The target was a bacterial ThuA-like domain-containing protein.

Target sequence: MKIKLLLLTVVLGLNSVFANPSAKKRILVYTKNGKGYVHKNIPFSVEAWKKIGEANNLIVDVSDDPAVMNTENLAKYSCLVFSNTCNDIFDTEEQKQALVDYIHRGGAFVGVHSASDSEKDWPWYAAMVGGKFKRHPAFQPFEIKVINKNHPATSMLGETWKKEDECYYMNEFNPNNQVLLAADMRTVKDSEKEVYPGRTFGDYLPLAWCHEFEGGRVFYTALGHDSKDYVDPVFVQHLTGGLLWALGENSKESHSKKKSKK

Starting nanobody, numbered sequentially along the chain: QVQLQESGGGLVQAGGSLRLSCAASGSTSGIDVMGWYRQAPGKEREFVAAILKSGFSDYADSVKGRFTISRDNAKNTVYLQMNSLKPEDTAVYYCAVFSYVGGVKEYWGQGTQVTVSS

This is the structural model for those sequences.
């Protein structure tokens, strides 16, 4: 009796961040690009995130200023969304530490596309994302295999998804990631494929995944190069599902289902 | 419900120019993104250009520097100025609008033929 009540209290205590039913959850969409190419898809992605937030009763703040990465400010947010960030996106070690602390206290993270090509010299960041962008072949159509259909980010998909995109090949991929989508490499045209990734991932190269990392929930999708993706209902649903999973309202139940089957 | 009226297609010699327009009518208050797609014979429909209500635009690589998308928000009309046309630009061009009212919805025009002769 007392142990069961304690377990229920711990579960309810984990939801105490959300105990104020009148307060909307707030997310931060971060779009900073360091020196180099700045993705033209960013304004389209920002519009999509604002509409996703509106549809899901979330307040959406948008920033490309690294100064927002401080402990006091990050405490306002239930999730950080790195939408098409790239290269060096923090100015100071204190800003990096604020992200670490945010994750350690159970903050959620969503990364989109070039977010895996951010902070290339910071091993913790790559581990948190679950992979590090290495290269892609030319923008092209290819087949995506849906590895796990029992997830909010994939439940709108069939067995496969034909998509035109940059197929991202990862370095430092965490094999414990829960893979959601993978490229069917037999459909990817790339004259340098044998150099990298070679046979590292076999026929199905991970493109989207989730994991729990150092207390926080992390969802990442490598897709989304093109501005048109952010008005495609299927891609917008994919992003929405990833965000909702990361926010965690029923995430333990979904995790428990998988645990009980395995 | 959104209706789209396209105009401006036709036959033009290589190096020439055309201007497409597409006016949206009906329930237009939810239109956020307007764009152009094209489909050549035997090929899949491909993205050409899109523009936000704010004026930010993006283009397919194959048309950058030659095509310019613009919009008139008061008229709910999108334009595509096509310069330096090439035979490989020959296609049916489709206007598309995207609305987030009641979920993400797509509306498509009937298409207008553009033929570029050499």

All structures were computed, and each effect came from comparing predicted interfaces rather than from measurement.

## Design 1

The binder's Leu52 was changed to Lys and Phe98 to Gly. Against the target, this form was predicted to perform far worse than the parent sequence. Leu52, in CDR2, had rested on the target's Pro43 and Phe44, and Phe98, in CDR3, on its Val231. The edited binder had no reliable pose. Adding a charge at one hydrophobic contact and removing the ring from another could each have been costly, but the effects could not be separated.

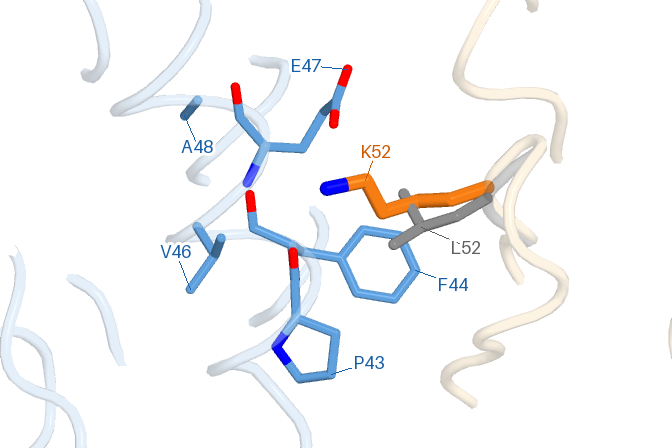
Leu52 to Lys laid onto the parent's pose, with the old side chain gray, the new one orange, and target residues including Pro43, Phe44 and Glu47 blue. Only one of the repeated predictions is pictured each time, with dashes for its possible hydrogen bonds; the text counts only contacts that most of the models share.

## Design 2

Asp58 to Glu vs. the parent sequence: far weaker predicted binding. In CDR2, Asp58 had touched the target's Phe44 and Ser227 and hydrogen-bonded to that serine, despite the like charge of target Asp226 nearby. With Glu, the binder could not be placed with confidence. Since the charge was unchanged, the extra methylene may have carried the carboxylate out of position.

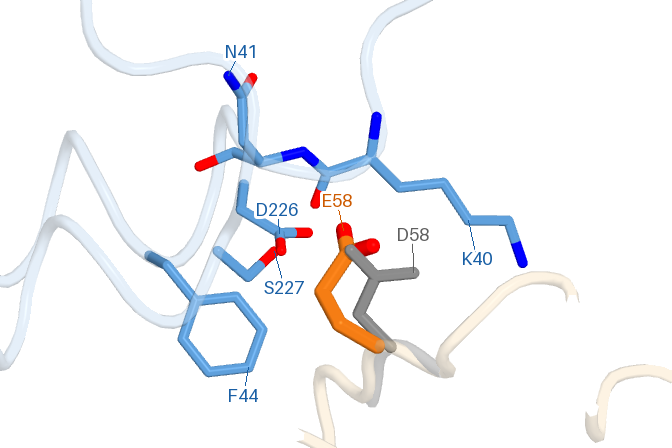
Asp58 to Glu laid onto the parent's pose, near target Phe44, Asp226 and Ser227.

## Design 3

With Asp32 to Ser and Asp58 to Ser, the binder's affinity was expected to fall sharply. Asp32, in CDR1, had lain against the target's Lys51 and close to its Glu47. Each edit removed an acid from beside a target acid, which might have eased repulsion, yet no dependable pose emerged. The aspartates' favorable contacts may have mattered more, though neither edit could be blamed individually.

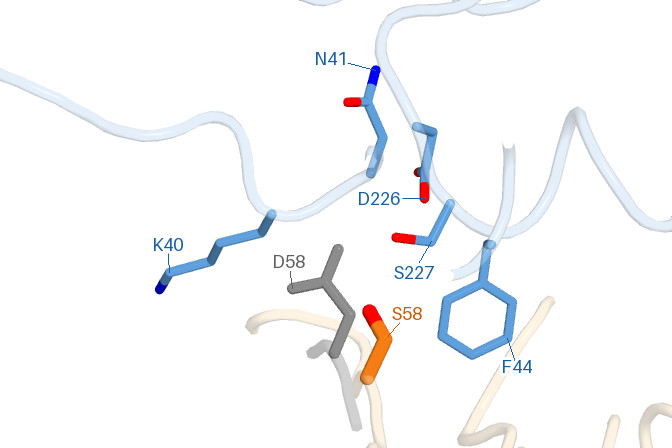
Asp58 to Ser, with target Lys40, Phe44, Asp226 and Ser227.

## Design 4

Following Asp58 to Thr, the binder was predicted to bind much more weakly. Its pose was too uncertain to assign contacts. Thr could in principle have hydrogen-bonded to the target's Ser227, but it was neutral and branched close to the backbone. Taken with Glu, this suggested that the site needed both the charge and the short reach of Asp.

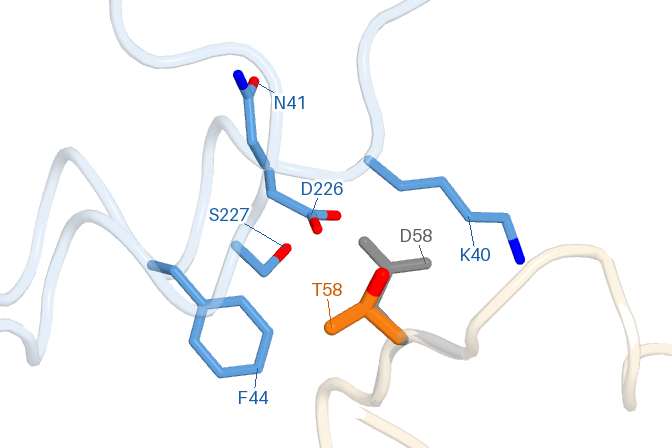
Asp58 to Thr laid onto the parent's pose, near target Phe44, Asp226 and Ser227.

## Design 5

The Tyr100 to Asn form performed far worse than the parent sequence in the prediction. This CDR3 tyrosine had lain against the target's Lys51 and hydrogen-bonded to the backbone of its Tyr230. With Asn, no convincing complex formed. The smaller side chain probably could supply neither the ring's packing surface nor the reach of its hydroxyl.

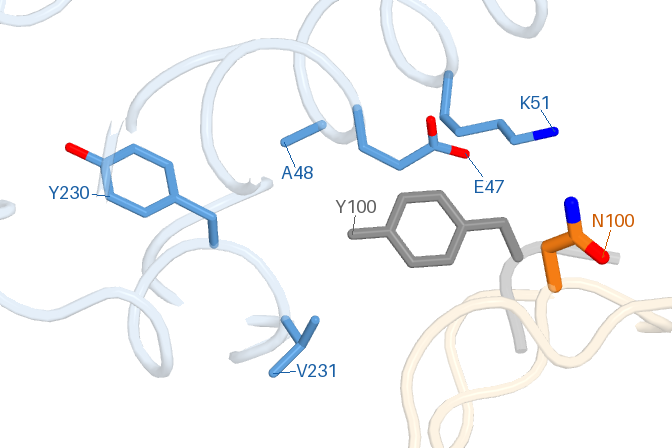
Tyr100 to Asn laid onto the parent's pose, near target Ala48, Lys51 and Tyr230.

## Design 6

Leu52 to Gln vs. the parent sequence: much weaker computed binding. Leu had covered the target's Pro43 and Phe44, whereas Gln left the binding mode unresolved. A polar amide was probably a poor partner for these nonpolar rings, and this edit showed that changing position 52 alone could disrupt the modelled complex.

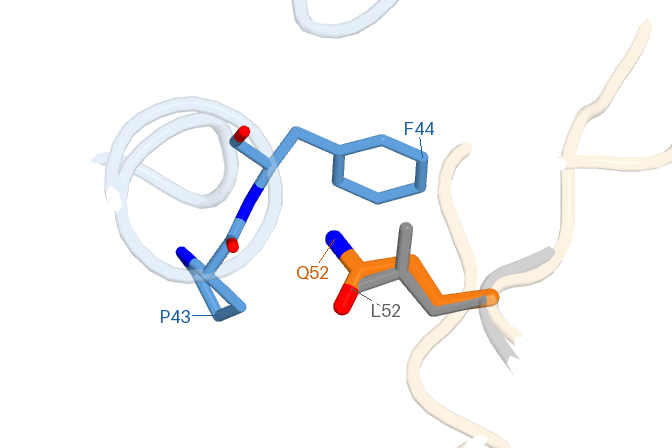
Leu52 to Gln laid onto the parent's pose, beside target Pro43 and Phe44.

## Design 7

Should the binder carry Val104 to Ser, its affinity was predicted to fall. Val104, in CDR3, had touched the target's Pro233 and Val236, while Ser reached only Pro233. The small polar side chain apparently covered less of this hydrophobic patch. None of the edits so far was kept, so the starting nanobody remained the parent sequence.

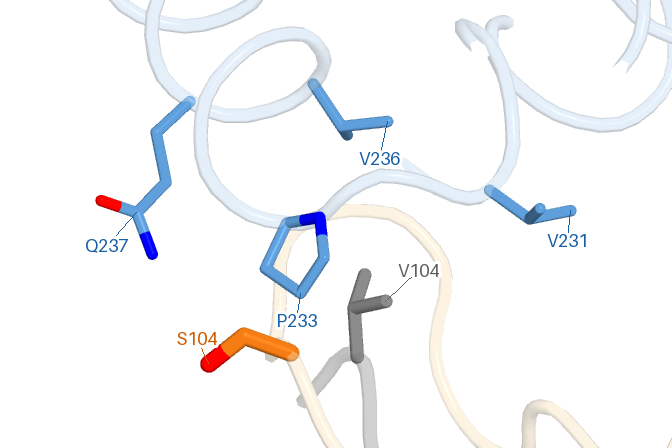
Val104 to Ser, with target Pro233, Val236 and Gln237.

## Design 8

After Lys105 to Thr, the binder was modelled as binding more strongly. Neither residue at this CDR3 position made a lasting contact with the target, so the contacts did not explain the gain. An indirect effect on the loop was possible. This design became the parent sequence.

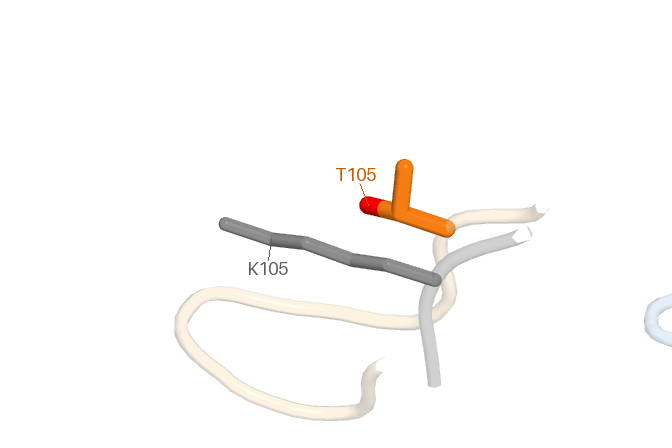
Lys105 to Thr, with the old binder laid onto the new pose and no target residue close enough to draw.

## Design 9

Against the target, the Val101 to Leu form was predicted to perform on a par with the parent sequence. Neither side chain at this CDR3 position touched the target consistently, which may explain why the extra bulk made little difference. Elsewhere, the binder's Phe56 lost contact with target Phe44. The edit was not carried forward.

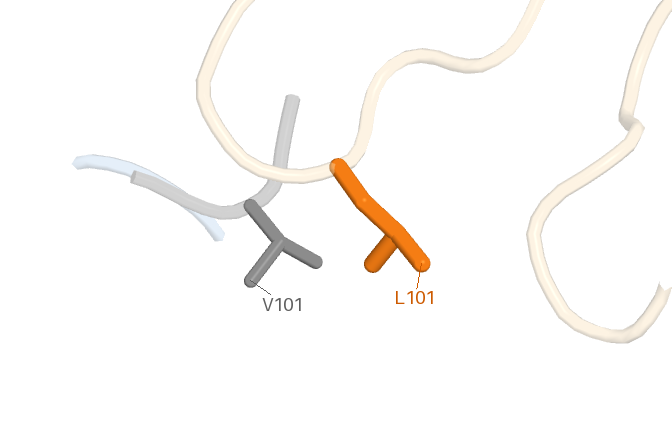
Val101 to Leu, with no target residue near enough to be drawn.

## Design 10

Leu52 to Ile with Phe56 to Val vs. the parent sequence: weaker predicted binding. Ile52 kept the contacts that Leu made in this parent, with the target's Pro43, Phe44 and Glu47. Phe56, also in CDR2, had spanned target Lys40, Pro43 and Phe44, but Val touched only Pro43. Losing the ring's coverage was a plausible cause, although a cost from Ile could not be excluded. Both edits were dropped.

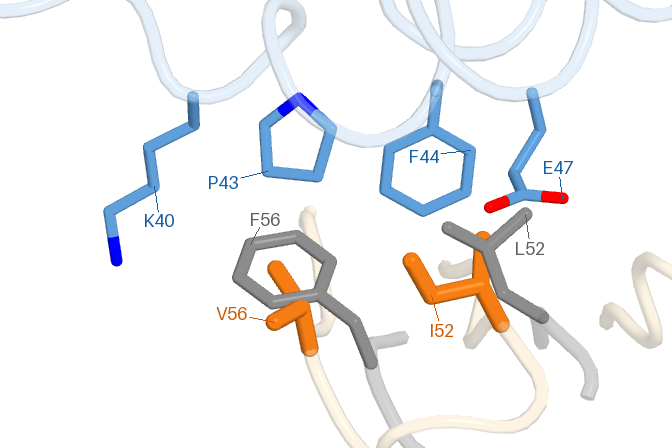
Leu52 to Ile and Phe56 to Val, with target Lys40, Pro43, Phe44 and Glu47.

## Design 11

With Tyr100 to Glu, affinity was expected to drop steeply. In this parent, Tyr100 had packed against the target's Lys51 and Val236. Glu might have paired with the lysine, but the binder found no well-defined pose. As with Asn, a smaller polar group seemed unable to stand in for the aromatic ring, and Tyr was retained.

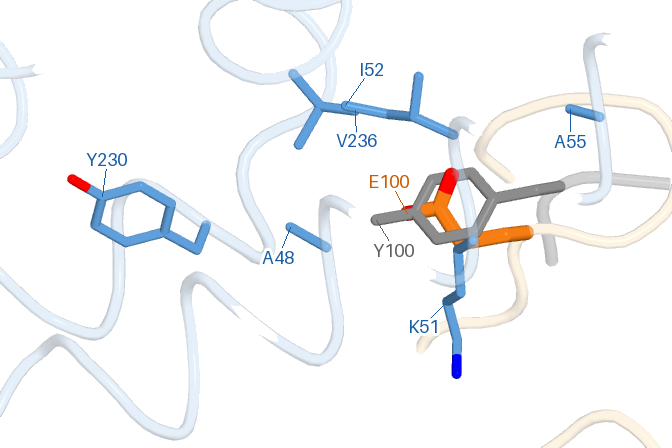
Tyr100 to Glu, with target Ala48, Lys51, Tyr230 and Val236.

## Design 12

Following Phe98 to Met, the binder was predicted to bind more weakly. Phe had lain across the target's Val231, Asp232 and Pro233, and Met kept Val231 and Pro233 but lost Asp232. A flexible hydrophobic chain seemed to fill the space less well than a broad, rigid ring. The edit was discarded.

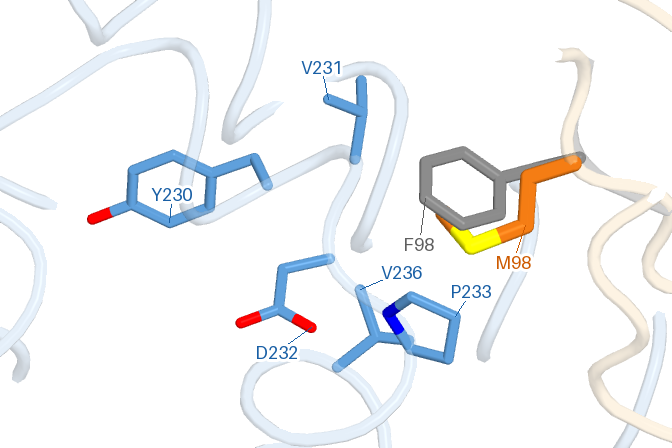
Phe98 to Met, with target Val231, Asp232 and Pro233.

## Design 13

The form carrying Thr105 to Lys and Glu106 to Arg was predicted to perform better than the parent sequence. Position 105 still made no persistent target contact, and Arg106, in CDR3, touched the target's Pro233 just as Glu had.

Restoring Lys105 left Arg106 as the only difference from the starting nanobody, so the gain over the start could be assigned to it. The contacts did not show why, but replacing a negative charge with a positive one near the target's Asp232 may have helped. This design became the parent sequence.

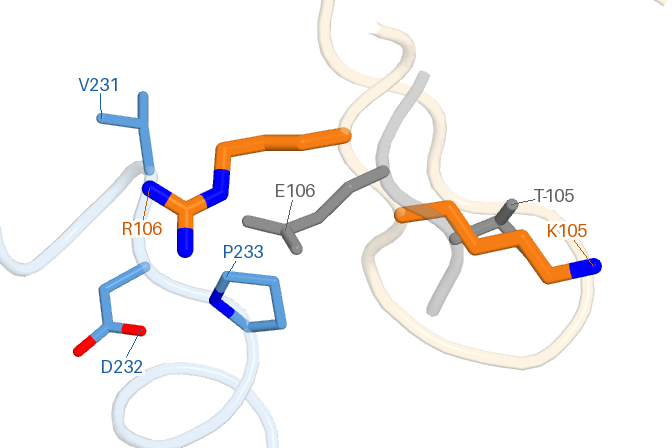
Glu106 to Arg and Thr105 to Lys, with target Val231, Asp232 and Pro233.

## Design 14

Leu52 to Asn vs. the parent sequence: far weaker modelled binding. Leu had sat against the target's Pro43, Phe44 and Glu47, and with Asn no trustworthy pose remained. Asn was close to Leu in size and shape, so this result, alongside Gln, pointed to a need for nonpolar character. Leu was kept.

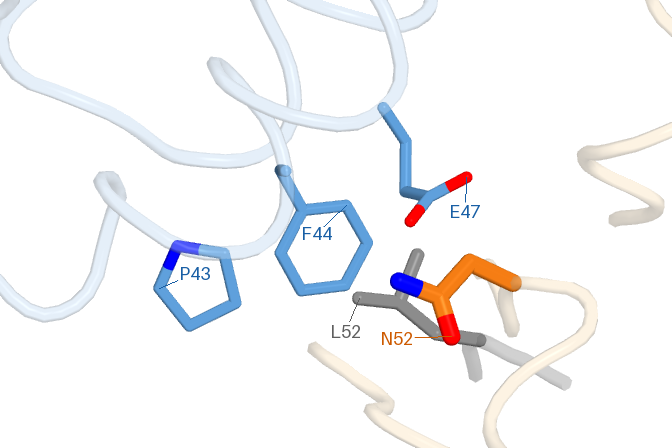
Leu52 to Asn, with target Pro43, Phe44 and Glu47.

## Design 15

Should the binder carry Val104 to Pro, its affinity was predicted to rise. Pro kept the valine's contacts with the target's Pro233 and Val236 and also reached Gln237, while the binder's Tyr100 regained contact with target Val236. Unlike Ser, the proline ring preserved a nonpolar surface, and it may also have stiffened CDR3 in a suitable shape. This design became the parent sequence.

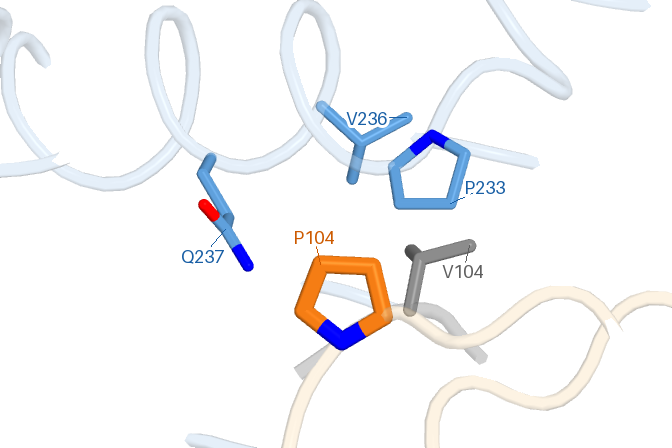
Val104 to Pro, with target Pro233, Val236 and Gln237.

## Design 16

After Val33 to Leu, the binder was expected to bind far more weakly. At this CDR1 position, both residues touched the target's Phe44 and Val231, but with Leu the binder's Phe56 lost contact with target Phe44. The larger side chain may have crowded the interface, though the contacts only partly explained so large a drop. The edit was not kept.

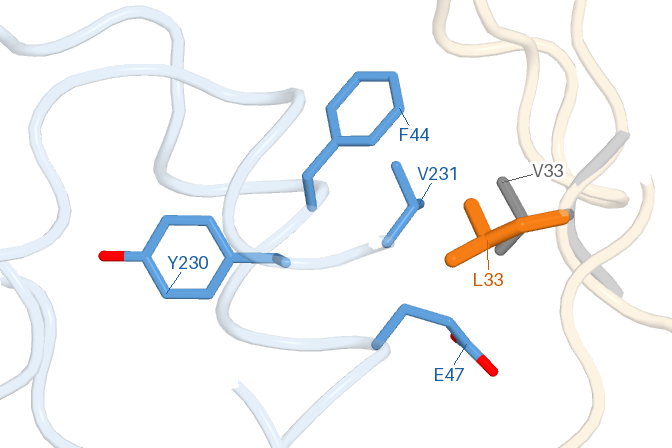
Val33 to Leu, with target Phe44, Glu47, Tyr230 and Val231.

## What the predictions favored

Design 15 was the best overall, with a confidently modelled interface and far better predicted binding than the start. It differed from the starting nanobody by Val104 to Pro and Glu106 to Arg.

Final sequence: QVQLQESGGGLVQAGGSLRLSCAASGSTSGIDVMGWYRQAPGKEREFVAAILKSGFSDYADSVKGRFTISRDNAKNTVYLQMNSLKPEDTAVYYCAVFSYVGGPKRYWGQGTQVTVSS

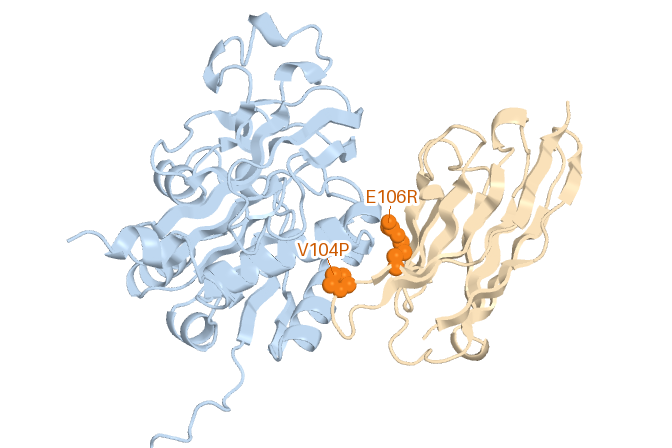
The final complex, with the target pale blue, the binder pale orange and the side chains that differ from the start as orange spheres.

The predictions favored close nonpolar packing on two parts of the target. Around its helical Pro43 and Phe44, the binder was best served by Leu52, an aromatic Phe56 and a compact Val33, with Ala50 also touching Phe44. Along the target's Val231, Pro233 and Val236, the preferred binder residues were Phe98, Tyr100 and Pro104. Tyr100 also lay against target Ala48 and Lys51 and hydrogen-bonded to the backbone of Tyr230.

Among the polar contacts, the models favored keeping the binder's Asp58, which in the final complex formed a salt bridge with target Lys40 and a hydrogen bond to Ser227. The binder's Asp32 paired with target Lys51, although it was never edited alone. Arg was preferred to Glu at binder position 106, where it hydrogen-bonded to the backbone of target Val231 in the final model. Binder positions 101 and 105 offered no consistent contact to build on.

The predictions argued against polar residues at binder positions 52 and 104, replacing the rings at 98 and 100, and enlarging Val33. They also disfavored every replacement tried for Asp58, even those that removed its charge from beside the target's Asp226.